# Mutating a minibinder against a Buttiauxella Rrf2 regulator

The target is an Rrf2 family transcriptional regulator from Buttiauxella.

Target sequence: MKISSKHDAATAILLALTDKPQTLTAISRVTCLSISYLEQLASDLRKAKLIVPHRGPGGGYTLSRPLSEITVADIFSAMDTGSQRKSSGLFAEIRRRVALVVLSDFSAGDKCNAEAQPCTK

Starting binder: DEDEDDEEWDRAEDKAEEIYEKIKSSNASKKESYEALRGLLSKLFAILDRLRKKGGGHIGFLAETVRKIMEEVLAEFAKKN

Modelled complex:
Amino acid sequence: MKISSKHDAATAILLALTDKPQTLTAISRVTCLSISYLEQLASDLRKAKLIVPHRGPGGGYTLSRPLSEITVADIFSAMDTGSQRKSSGLFAEIRRRVALVVLSDFSAGDKCNAEAQPCTK
Amino acid sequence: DEDEDDEEWDRAEDKAEEIYEKIKSSNASKKESYEALRGLLSKLFAILDRLRKKGGGHIGFLAETVRKIMEEVLAEFAKKN
């Protein structure tokens, strides 16, 4: 179980999404991530079935399910490409508890407070 | 670099699990082994702190959440022994 800038970026994307389609440009403004990086992350998140693409005018991405149903473990699974660490001891318990943390727990207040502060640099 | 942090994380995790299994199999409460586990987790905490300082608010919140869980699990292990 490793935390990297990729995991932070994936979390930021999911927290920026709603049940209404958001374009990559809108997501880029909120997350301060480049469009090209967002395209890479969105591909991974779509393959993991965490987001749904919508075509046409007013299109973009939506969450596949509420943030209360997306866990930190889902982010690790979506971003990890082959590392399969199996622990039966200390880190097995740590992983189990991390898997109980849902994204709706992440700074819901911060998101409400920060929606008016787009990336300036 | 994140690749270097990933490798350091893996090594510390492996070593911590090794110490944990030795304590568990001996069924002995050993302060020195517990402190060795704390020392290894402190290396993991240093990695998490670097991520917190580099990233936006989400990587910091994520890293702090993991750190708190690790401390809780270690504290519960110490109580059992």
């Amino acid at each position: 179980m490793k935390i990297s800038s990729k995991h932070d970026a994936a979390t930021a994307i999911l927290l920026a999404l709603t049940d209404k389609p958001q374009t990559l440009t809108a997501i880029s403004r909120v997350t301060c991530l480049s469009i090209s990086y967002l395209e890479q992350l969105a591909s991974d998140l779509r393959k993991a079935k965490l987001i749904v693409p919508h075509r046409g005018p007013g299109g973009g991405y939506t969450l596949s399910r509420p943030l209360s149903e997306i866990t930190v473990a889902d982010i690790f699974s979506a971003m990890d490409t082959g590392s399969q660490r199996k622990s039966s001891g200390l880190f097995a318990e740590i992983r189990r508890r991390v898997a109980l943390v849902v994204l709706s727990d992440f700074s819901a207040g911060d998101k409400c407070n920060a929606e008016a502060q787009p990336c300036t640099k | 670099d994140e690749d270097e942090d990933d490798e350091e994380w893996d090594r510390a995790e492996d070593k911590a699990e090794e110490i944990y299994e030795k304590i568990k199999s001996s069924n002995a409460s050993k302060k020195e082994s517990y402190e060795a586990l704390r020392g290894l987790l402190s290396k993991l905490f240093a990695i998490l702190d670097r991520l917190r300082k580099k990233g936006g608010g989400h990587i910091g919140f994520l890293a702090e959440t993991v750190r708190k869980i690790m401390e809780e699990v270690l504290a519960e292990f110490a109580k059992k022994n």

All structures and binding effects described here are computed predictions, and none has been measured.

## The binder loop and the helices around it

The first mutant changes binder Gly57 to Leu, at a loop position with no lasting target contact. On evaluation, it is predicted to bind about as strongly as its parent, the starting design, which is kept. The backbones of Leu57 and neighboring His58 now hydrogen-bond to target Asp8, and His58 rests against target Thr11 and Phe106. These added contacts bring no evident benefit.

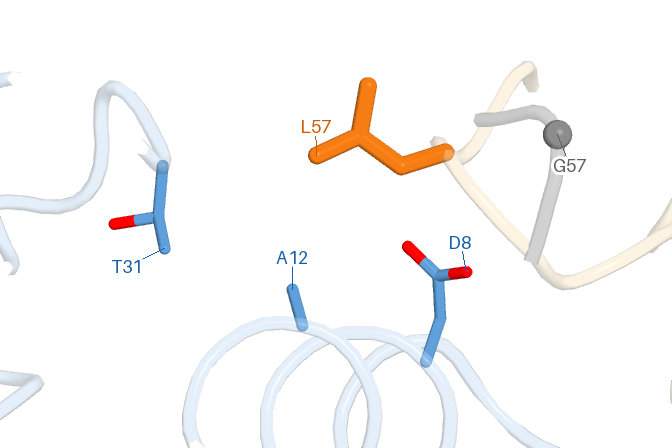
Gly57 to Leu, with the old residue in gray, the new side chain in orange, and target Asp8, Ala12 and Thr31 in blue. Dashes in these pictures mark polar contacts in a single prediction; the discussion ignores those that don't recur across predictions.

Four binder mutations come together: Asp6 to Gln in helix 1, Leu41 to Phe and Leu51 to Met in helix 2, and Leu62 to Val in helix 3. Asp6 grazes target Lys2, Leu41 grazes target Phe91, Leu51 lies against target Ile3 and Ser4, and Leu62 meets target Ile3, His7 and Val72. What the set does to predicted binding is strengthen it, and this mutant becomes the parent.

Gln6 hydrogen-bonds to the target backbone at Met1 and Ile3, Phe41 covers target Leu90, Phe91 and Ile94, and Met51 keeps the old contacts. Val62 sits against target His7 and Phe76, and the binder backbone at positions 61 and 62 bonds to target Asp8. Fuller hydrophobic packing and the new hydrogen bonds may both help, but no single mutation can be credited.

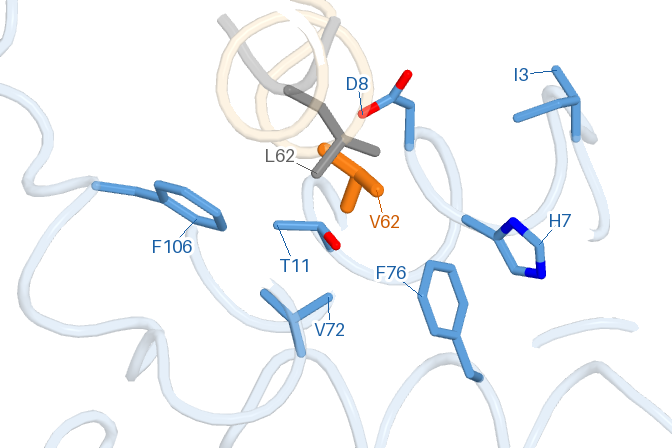
Leu62 to Val among target Ile3, His7, Asp8, Val72 and Phe76.

Binder His58 to Asn replaces a loop residue that touches target Asp8 and Ala9 and hydrogen-bonds to the latter's backbone. The computed binding call is essentially unchanged, so the parent stays. Asn58 only brushes target Thr31, which suggests that the histidine's contacts are dispensable.

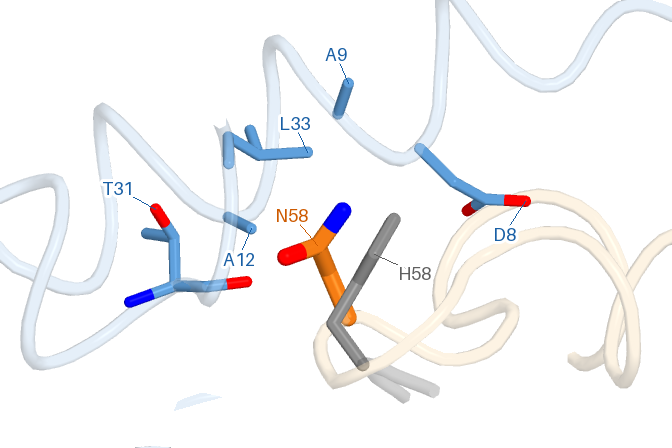
His58 to Asn near target Asp8, Ala9 and Thr31.

In binder helix 3, Phe61 to Gln is paired with Glu72 to Gln. The ring contacts target Thr11, Leu15 and Phe106, while Glu72 scarcely reaches target Arg97. This binder is predicted to bind about as well as the parent and is not adopted. Gln61 retains target Phe106 and the backbone bond to target Asp8, and Gln72 remains peripheral. That bond, which needs no particular side chain, may matter more than the ring.

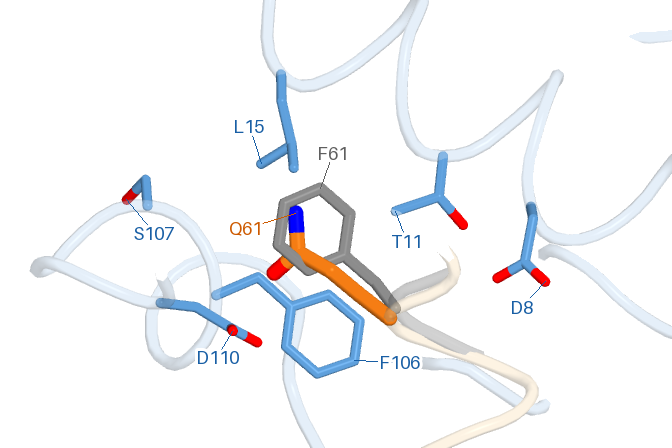
Phe61 to Gln with target Asp8, Thr11, Leu15 and Phe106.

## Target Arg85 and the neighboring hydrophobic surface

The next mutant carries Glu13 to Lys in helix 1 and Lys68 to Val in helix 3. Binder Glu13 forms a salt bridge with target Arg85, bonds to the backbone of target Met1 and touches target Phe91; Lys68 has no stable partner. What the pair does to modelled binding is weaken it, and the parent stands. Lys13 still touches Phe91 but puts a positive charge beside Arg85, while Val68 stays off the target. Repulsion in place of attraction is a likely cause, though the pairing leaves this unproven.

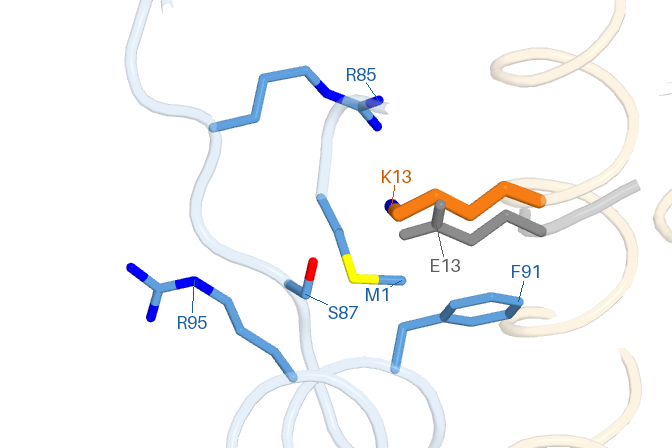
Glu13 to Lys beside target Met1, Arg85 and Phe91.

Binder Glu13 to Leu comes with Glu21 to Ala, Leu48 to Val and Ile59 to Val. Glu13 holds the contacts just described, and Glu21, also in helix 1, holds none. Leu48 in helix 2 meets target Ile3, and Ile59 in the loop meets target Asn113. The predicted binding call is greatly weakened relative to the parent, and the set is dropped. Leu13 keeps only target Phe91, Ala21 makes no contact, Val48 still meets Ile3, and Val59 skims target Asp8. Losing the glutamate's polar bonds plausibly contributes, but the other mutations may share the cost.

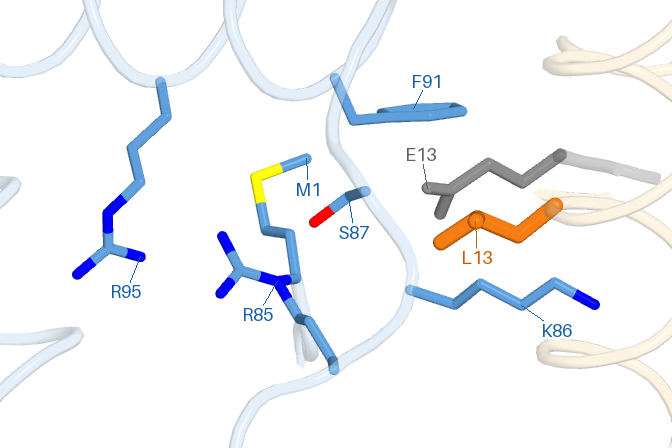
Glu13 to Leu with target Met1, Arg85 and Phe91.

Binder Leu48 to His and Val73 to Ile alter two hydrophobic contacts, the first with target Ile3 and the second, in helix 3, with target Ile94 and Arg97. Evaluated together, they give weaker predicted binding than the parent and are discarded. His48 adds a hydrogen bond to the Ile3 backbone, and Ile73 trades Ile94 for target Leu90. Binder Glu2 and Gln6 lose bonds to target Ser5 and Met1, respectively, so the new bond may come at the expense of the fit along the target's N-terminus.

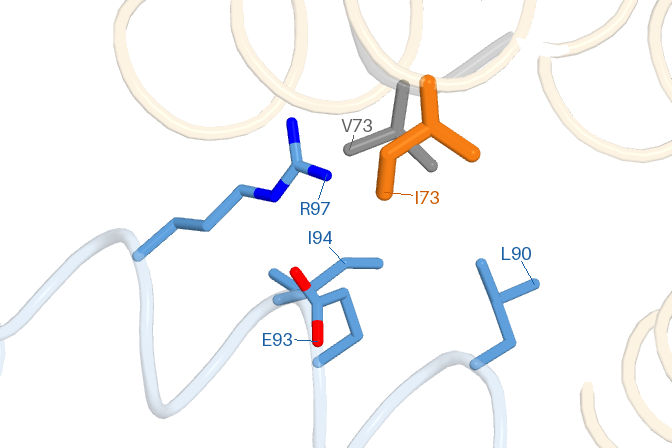
Val73 to Ile facing target Leu90, Glu93, Ile94 and Arg97.

Binder Leu37 to Gln in helix 2 accompanies Ile69 to Ala in helix 3. Leu37 leans on target Leu90, and Ile69 on target Ile94, Arg97 and Val98. Their predicted effect is to weaken binding, so neither is kept. Gln37 hardly reaches Leu90, and Ala69 retains only Arg97. Both mutations reduce coverage of hydrophobic target residues, which probably outweighs a new salt bridge from binder Glu72 to Arg97.

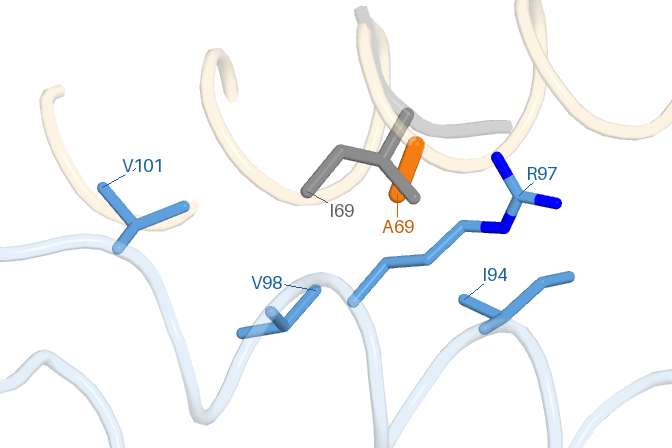
Ile69 to Ala opposite target Ile94, Arg97 and Val98.

## The binder loop and the helix 1 contacts

Binder Ile59 to Leu reshapes the loop side chain that touches target Asn113. The modelled binding call is about level with the parent, which is retained. Leu59 contacts target Ala12 instead, apparently exchanging one modest contact for another.

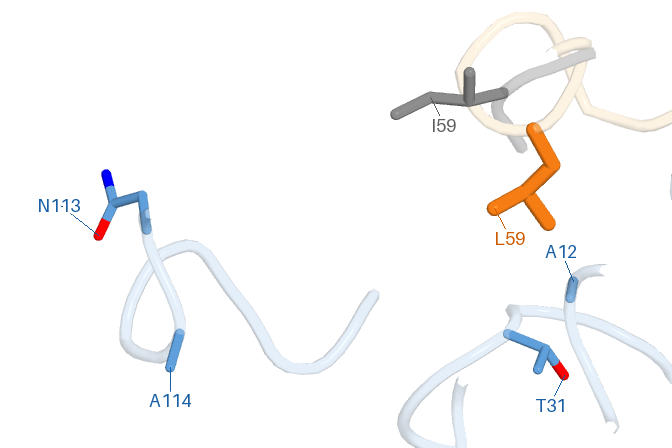
Ile59 to Leu with target Ala12 and Asn113.

Binder Glu13 to Tyr, made alone, replaces the acid paired with target Arg85. This binder is predicted to bind more weakly than the parent and is set aside. Tyr13 touches target Met1, Arg85 and Phe91 and hydrogen-bonds to target Ser87 and the Met1 backbone, but it cannot form the salt bridge. The Lys, Leu and Tyr mutants all lack that bridge and all lose bonds from binder Glu2 and Gln6, suggesting that a negative charge here helps seat helix 1.

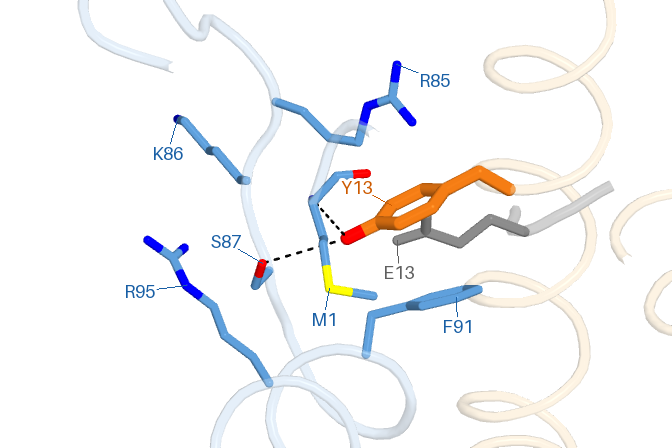
Glu13 to Tyr among target Met1, Arg85, Ser87 and Phe91.

Binder Ile59 to Lys puts a charge at the loop position next to target Asn113. What this does to computed binding is strengthen it, giving a new parent. Lys59 has no persistent target contact; elsewhere, binder Glu17 gains target Gly89 and binder Phe61 loses target Thr11. The contacts do not explain the improvement.

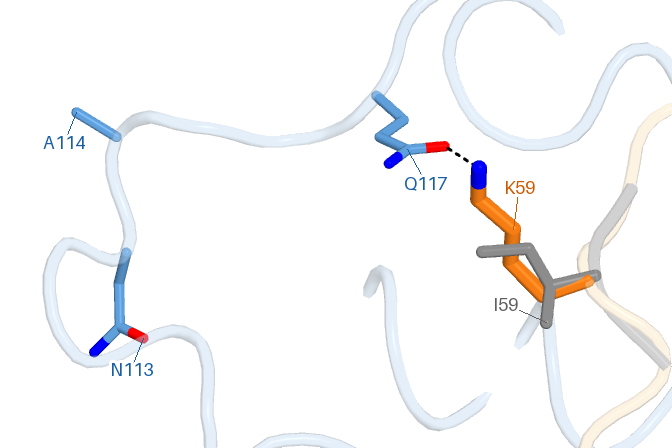
Ile59 to Lys with target Asn113, Ala114 and Gln117.

Binder Glu2 to Ser is combined with Phe61 to Tyr. Glu2, at the start of helix 1, hydrogen-bonds to target Ser5, and Phe61 rests on target Leu15 and Phe106. The predicted binding call is roughly unchanged, and the parent stays. Ser2 lets go, but binder Asp1 picks up bonds to target Ser4 and Ser5. Tyr61 adds target Thr11 and Ala12 and a bond to the backbone of target Asp110. Gains and losses may cancel, or both positions may simply be tolerant.

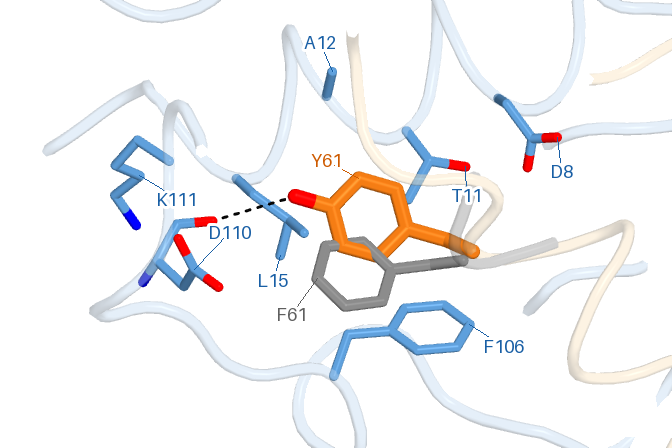
Phe61 to Tyr with target Thr11, Ala12, Leu15, Phe106 and Asp110.

Binder Gln6 to Met and Phe41 to Met replace an amide bonded to the target backbone at Met1 and Ile3 and a ring lying against target Phe91. On evaluation, this mutant is expected to bind less strongly than the parent, and it is dropped. Met6 keeps only the contact with target Lys2, while Met41 reaches target Leu90 and Phe91. Methionine cannot reproduce the amide's hydrogen bonds, a plausible cost that cannot be separated from loss of the ring.

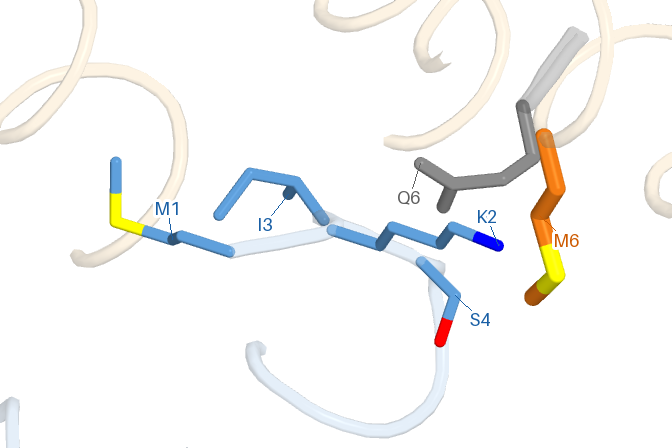
Gln6 to Met along target Met1, Lys2, Ile3 and Ser4.

## The contact faces of binder helices 2 and 3

Binder Ile69 to Thr places a smaller, more polar residue at the position touching target Ile94, Arg97 and Val98. What it does to predicted binding is strengthen it, and the mutation is carried forward. Thr69 keeps all three partners, whereas alanine keeps only Arg97. A branched side chain may preserve the packing while the hydroxyl suits the nearby arginine's polar surroundings. Distant changes could also contribute, as binder Trp9 gains target Phe91 and binder Glu13 bonds to target Ser87.

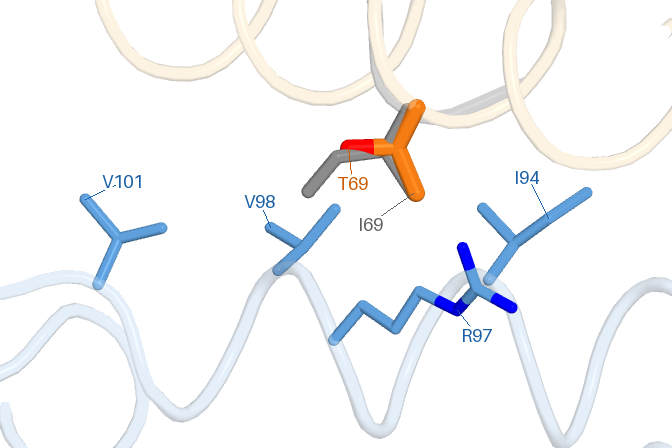
Ile69 to Thr opposite target Ile94, Arg97, Val98 and Val101.

Binder Leu44 to Gln in helix 2 comes with Gly57 to Leu in the loop. Leu44 contacts target Phe91, and Gly57 has no steady partner. The computed binding call is improved, and this mutant becomes the parent. Gln44 stays against Phe91, Leu57 lies on target Asp8 and Leu33, and binder Phe41 and Leu48 regain target Leu90 and Ile3, respectively. Broader packing may explain the gain. Leu57 alone makes little difference in the starting design, so the benefit could come from Gln44, the pairing or the changed background.

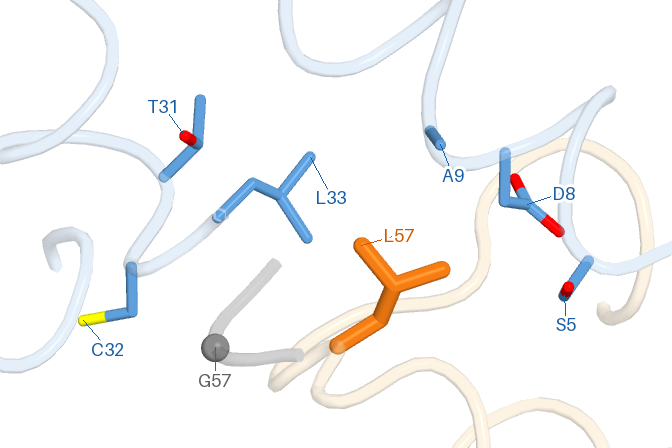
Gly57 to Leu near target Asp8, Ala9 and Leu33.

Binder Phe41 to Leu is paired with Glu76 to Asp in helix 3. Phe41 spans target Leu90 and Phe91, and Glu76 forms a salt bridge with target Arg97. This binder is predicted to bind far more weakly than the parent and is discarded. Leu41 reaches only Phe91, while Asp76 keeps the bridge. Together with the Met41 mutant, this hints that the hydrophobic patch favors a ring, although neither isolates position 41.

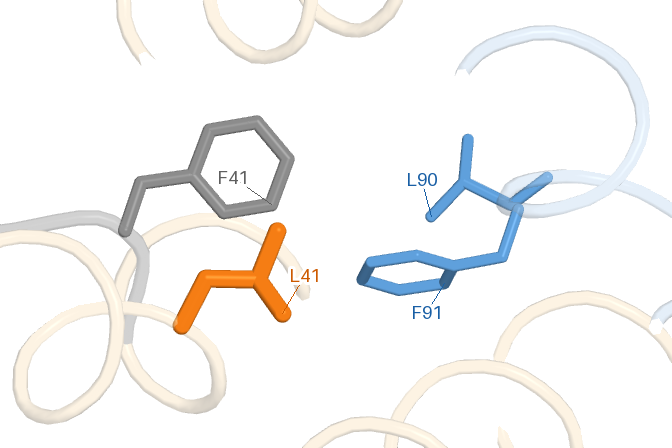
Phe41 to Leu beside target Leu90 and Phe91.

Binder Thr65 to Ala trims a helix 3 residue nestled against target Val98 and Val101. What this does to modelled binding is weaken it sharply, so threonine stays. Ala65 loses both valines and touches target Phe106 instead, while binder Trp9 loses its bond to target Met1 and its contact with target Phe91. The threonine probably fills a space that helps position the whole binder.

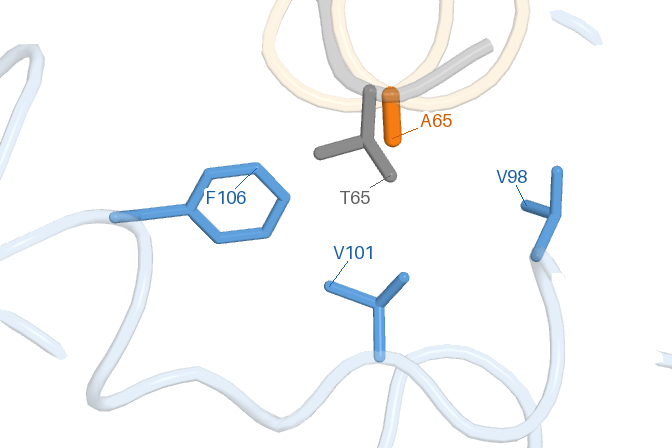
Thr65 to Ala with target Val98, Val101 and Phe106.

Another mutant combines binder Glu2 to Met, Gly55 to Glu, Val62 to Asn and Val73 to Phe. Glu2 bonds to target Ser4 and Ser5, and Gly55 in helix 2 grazes target Ser5 and Leu33. Val62 sits among target His7, Asp8, Val72 and Phe76, and Val73 meets target Leu90, Ile94 and Arg97. The predicted binding call is much weakened relative to the parent, which stands.

Met2 loses the serine bonds, Glu55 gains one to target Ser5, and Phe73 adds target Glu93. Asn62 bonds to target Thr11 and the His7 backbone but gives up target Val72 and Phe76. A polar amide in that partly hydrophobic site may be costly, though any of the four mutations could contribute.

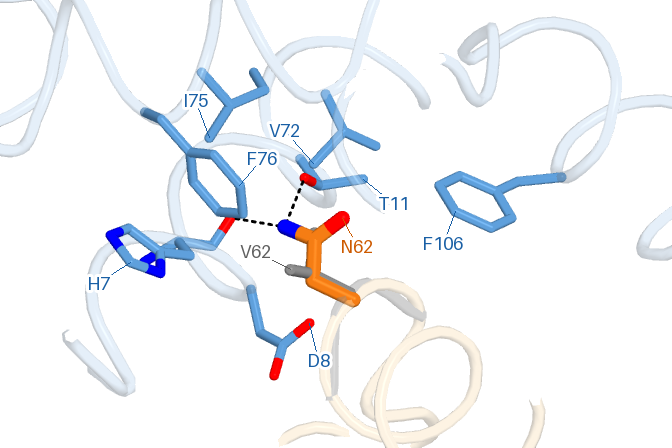
Val62 to Asn among target His7, Asp8, Thr11, Val72 and Phe76.

Binder Gly55 to Ala adds a methyl group where helix 2 skims target Ser5 and Leu33. This binder is predicted to bind about as strongly as the parent, and the mutation is not kept. Ala55 touches the same residues just as lightly, so the methyl seems to add little.

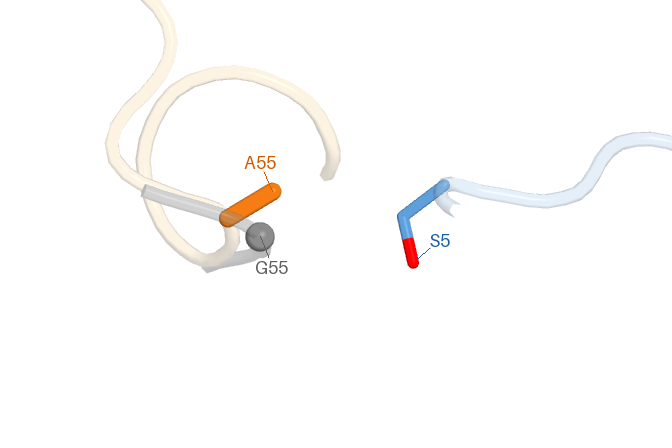
Gly55 to Ala near target Ser5.

## The whole interface

The best design carries Asp6 to Gln, Leu41 to Phe, Leu44 to Gln, Leu51 to Met, Gly57 to Leu, Ile59 to Lys, Leu62 to Val and Ile69 to Thr. It is predicted to bind far better than the starting binder, with a confidently modelled interface.

Final binder: DEDEDQEEWDRAEDKAEEIYEKIKSSNASKKESYEALRGLFSKQFAILDRMRKKGGLHKGFVAETVRKTMEEVLAEFAKKN

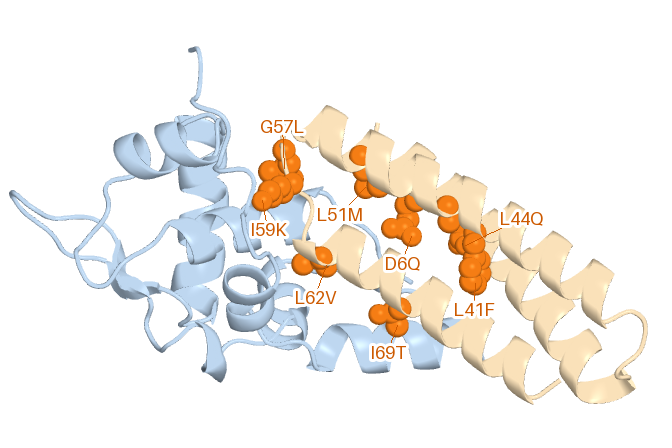
The final complex, with the target in pale blue, the binder in pale orange and side chains that differ from the start as orange spheres.

Along binder helix 1, the predictions favor polar partners for the target. The clearest is Glu13, which joins Asp10 and Asp14 in salt bridges to target Arg85. Binder Gln6 and Trp9 supply hydrogen bonds to the target's N-terminal backbone. On helix 2, an aromatic residue at position 41 appears to suit target Leu90 and Phe91, though the support for both Gln6 and Phe41 comes from combined mutations.

On binder helix 3, the predictions favor compact, branched side chains: Thr65 against target Val98 and Val101, Thr69 against target Ile94, Arg97 and Val98, and, less certainly, Val62 against target His7, Val72 and Phe76. The backbone at the start of this helix bonds to target Asp8. Binder positions 58 and 61 tolerate the substitutions tried, and position 59 favors lysine without a direct contact.

The changes to avoid are removing the negative charge at binder position 13 and cutting Thr65 back to alanine. Ala69, Asn62 and nonaromatic replacements for Phe41 also warrant caution, since each appears in a combination with weaker predicted binding.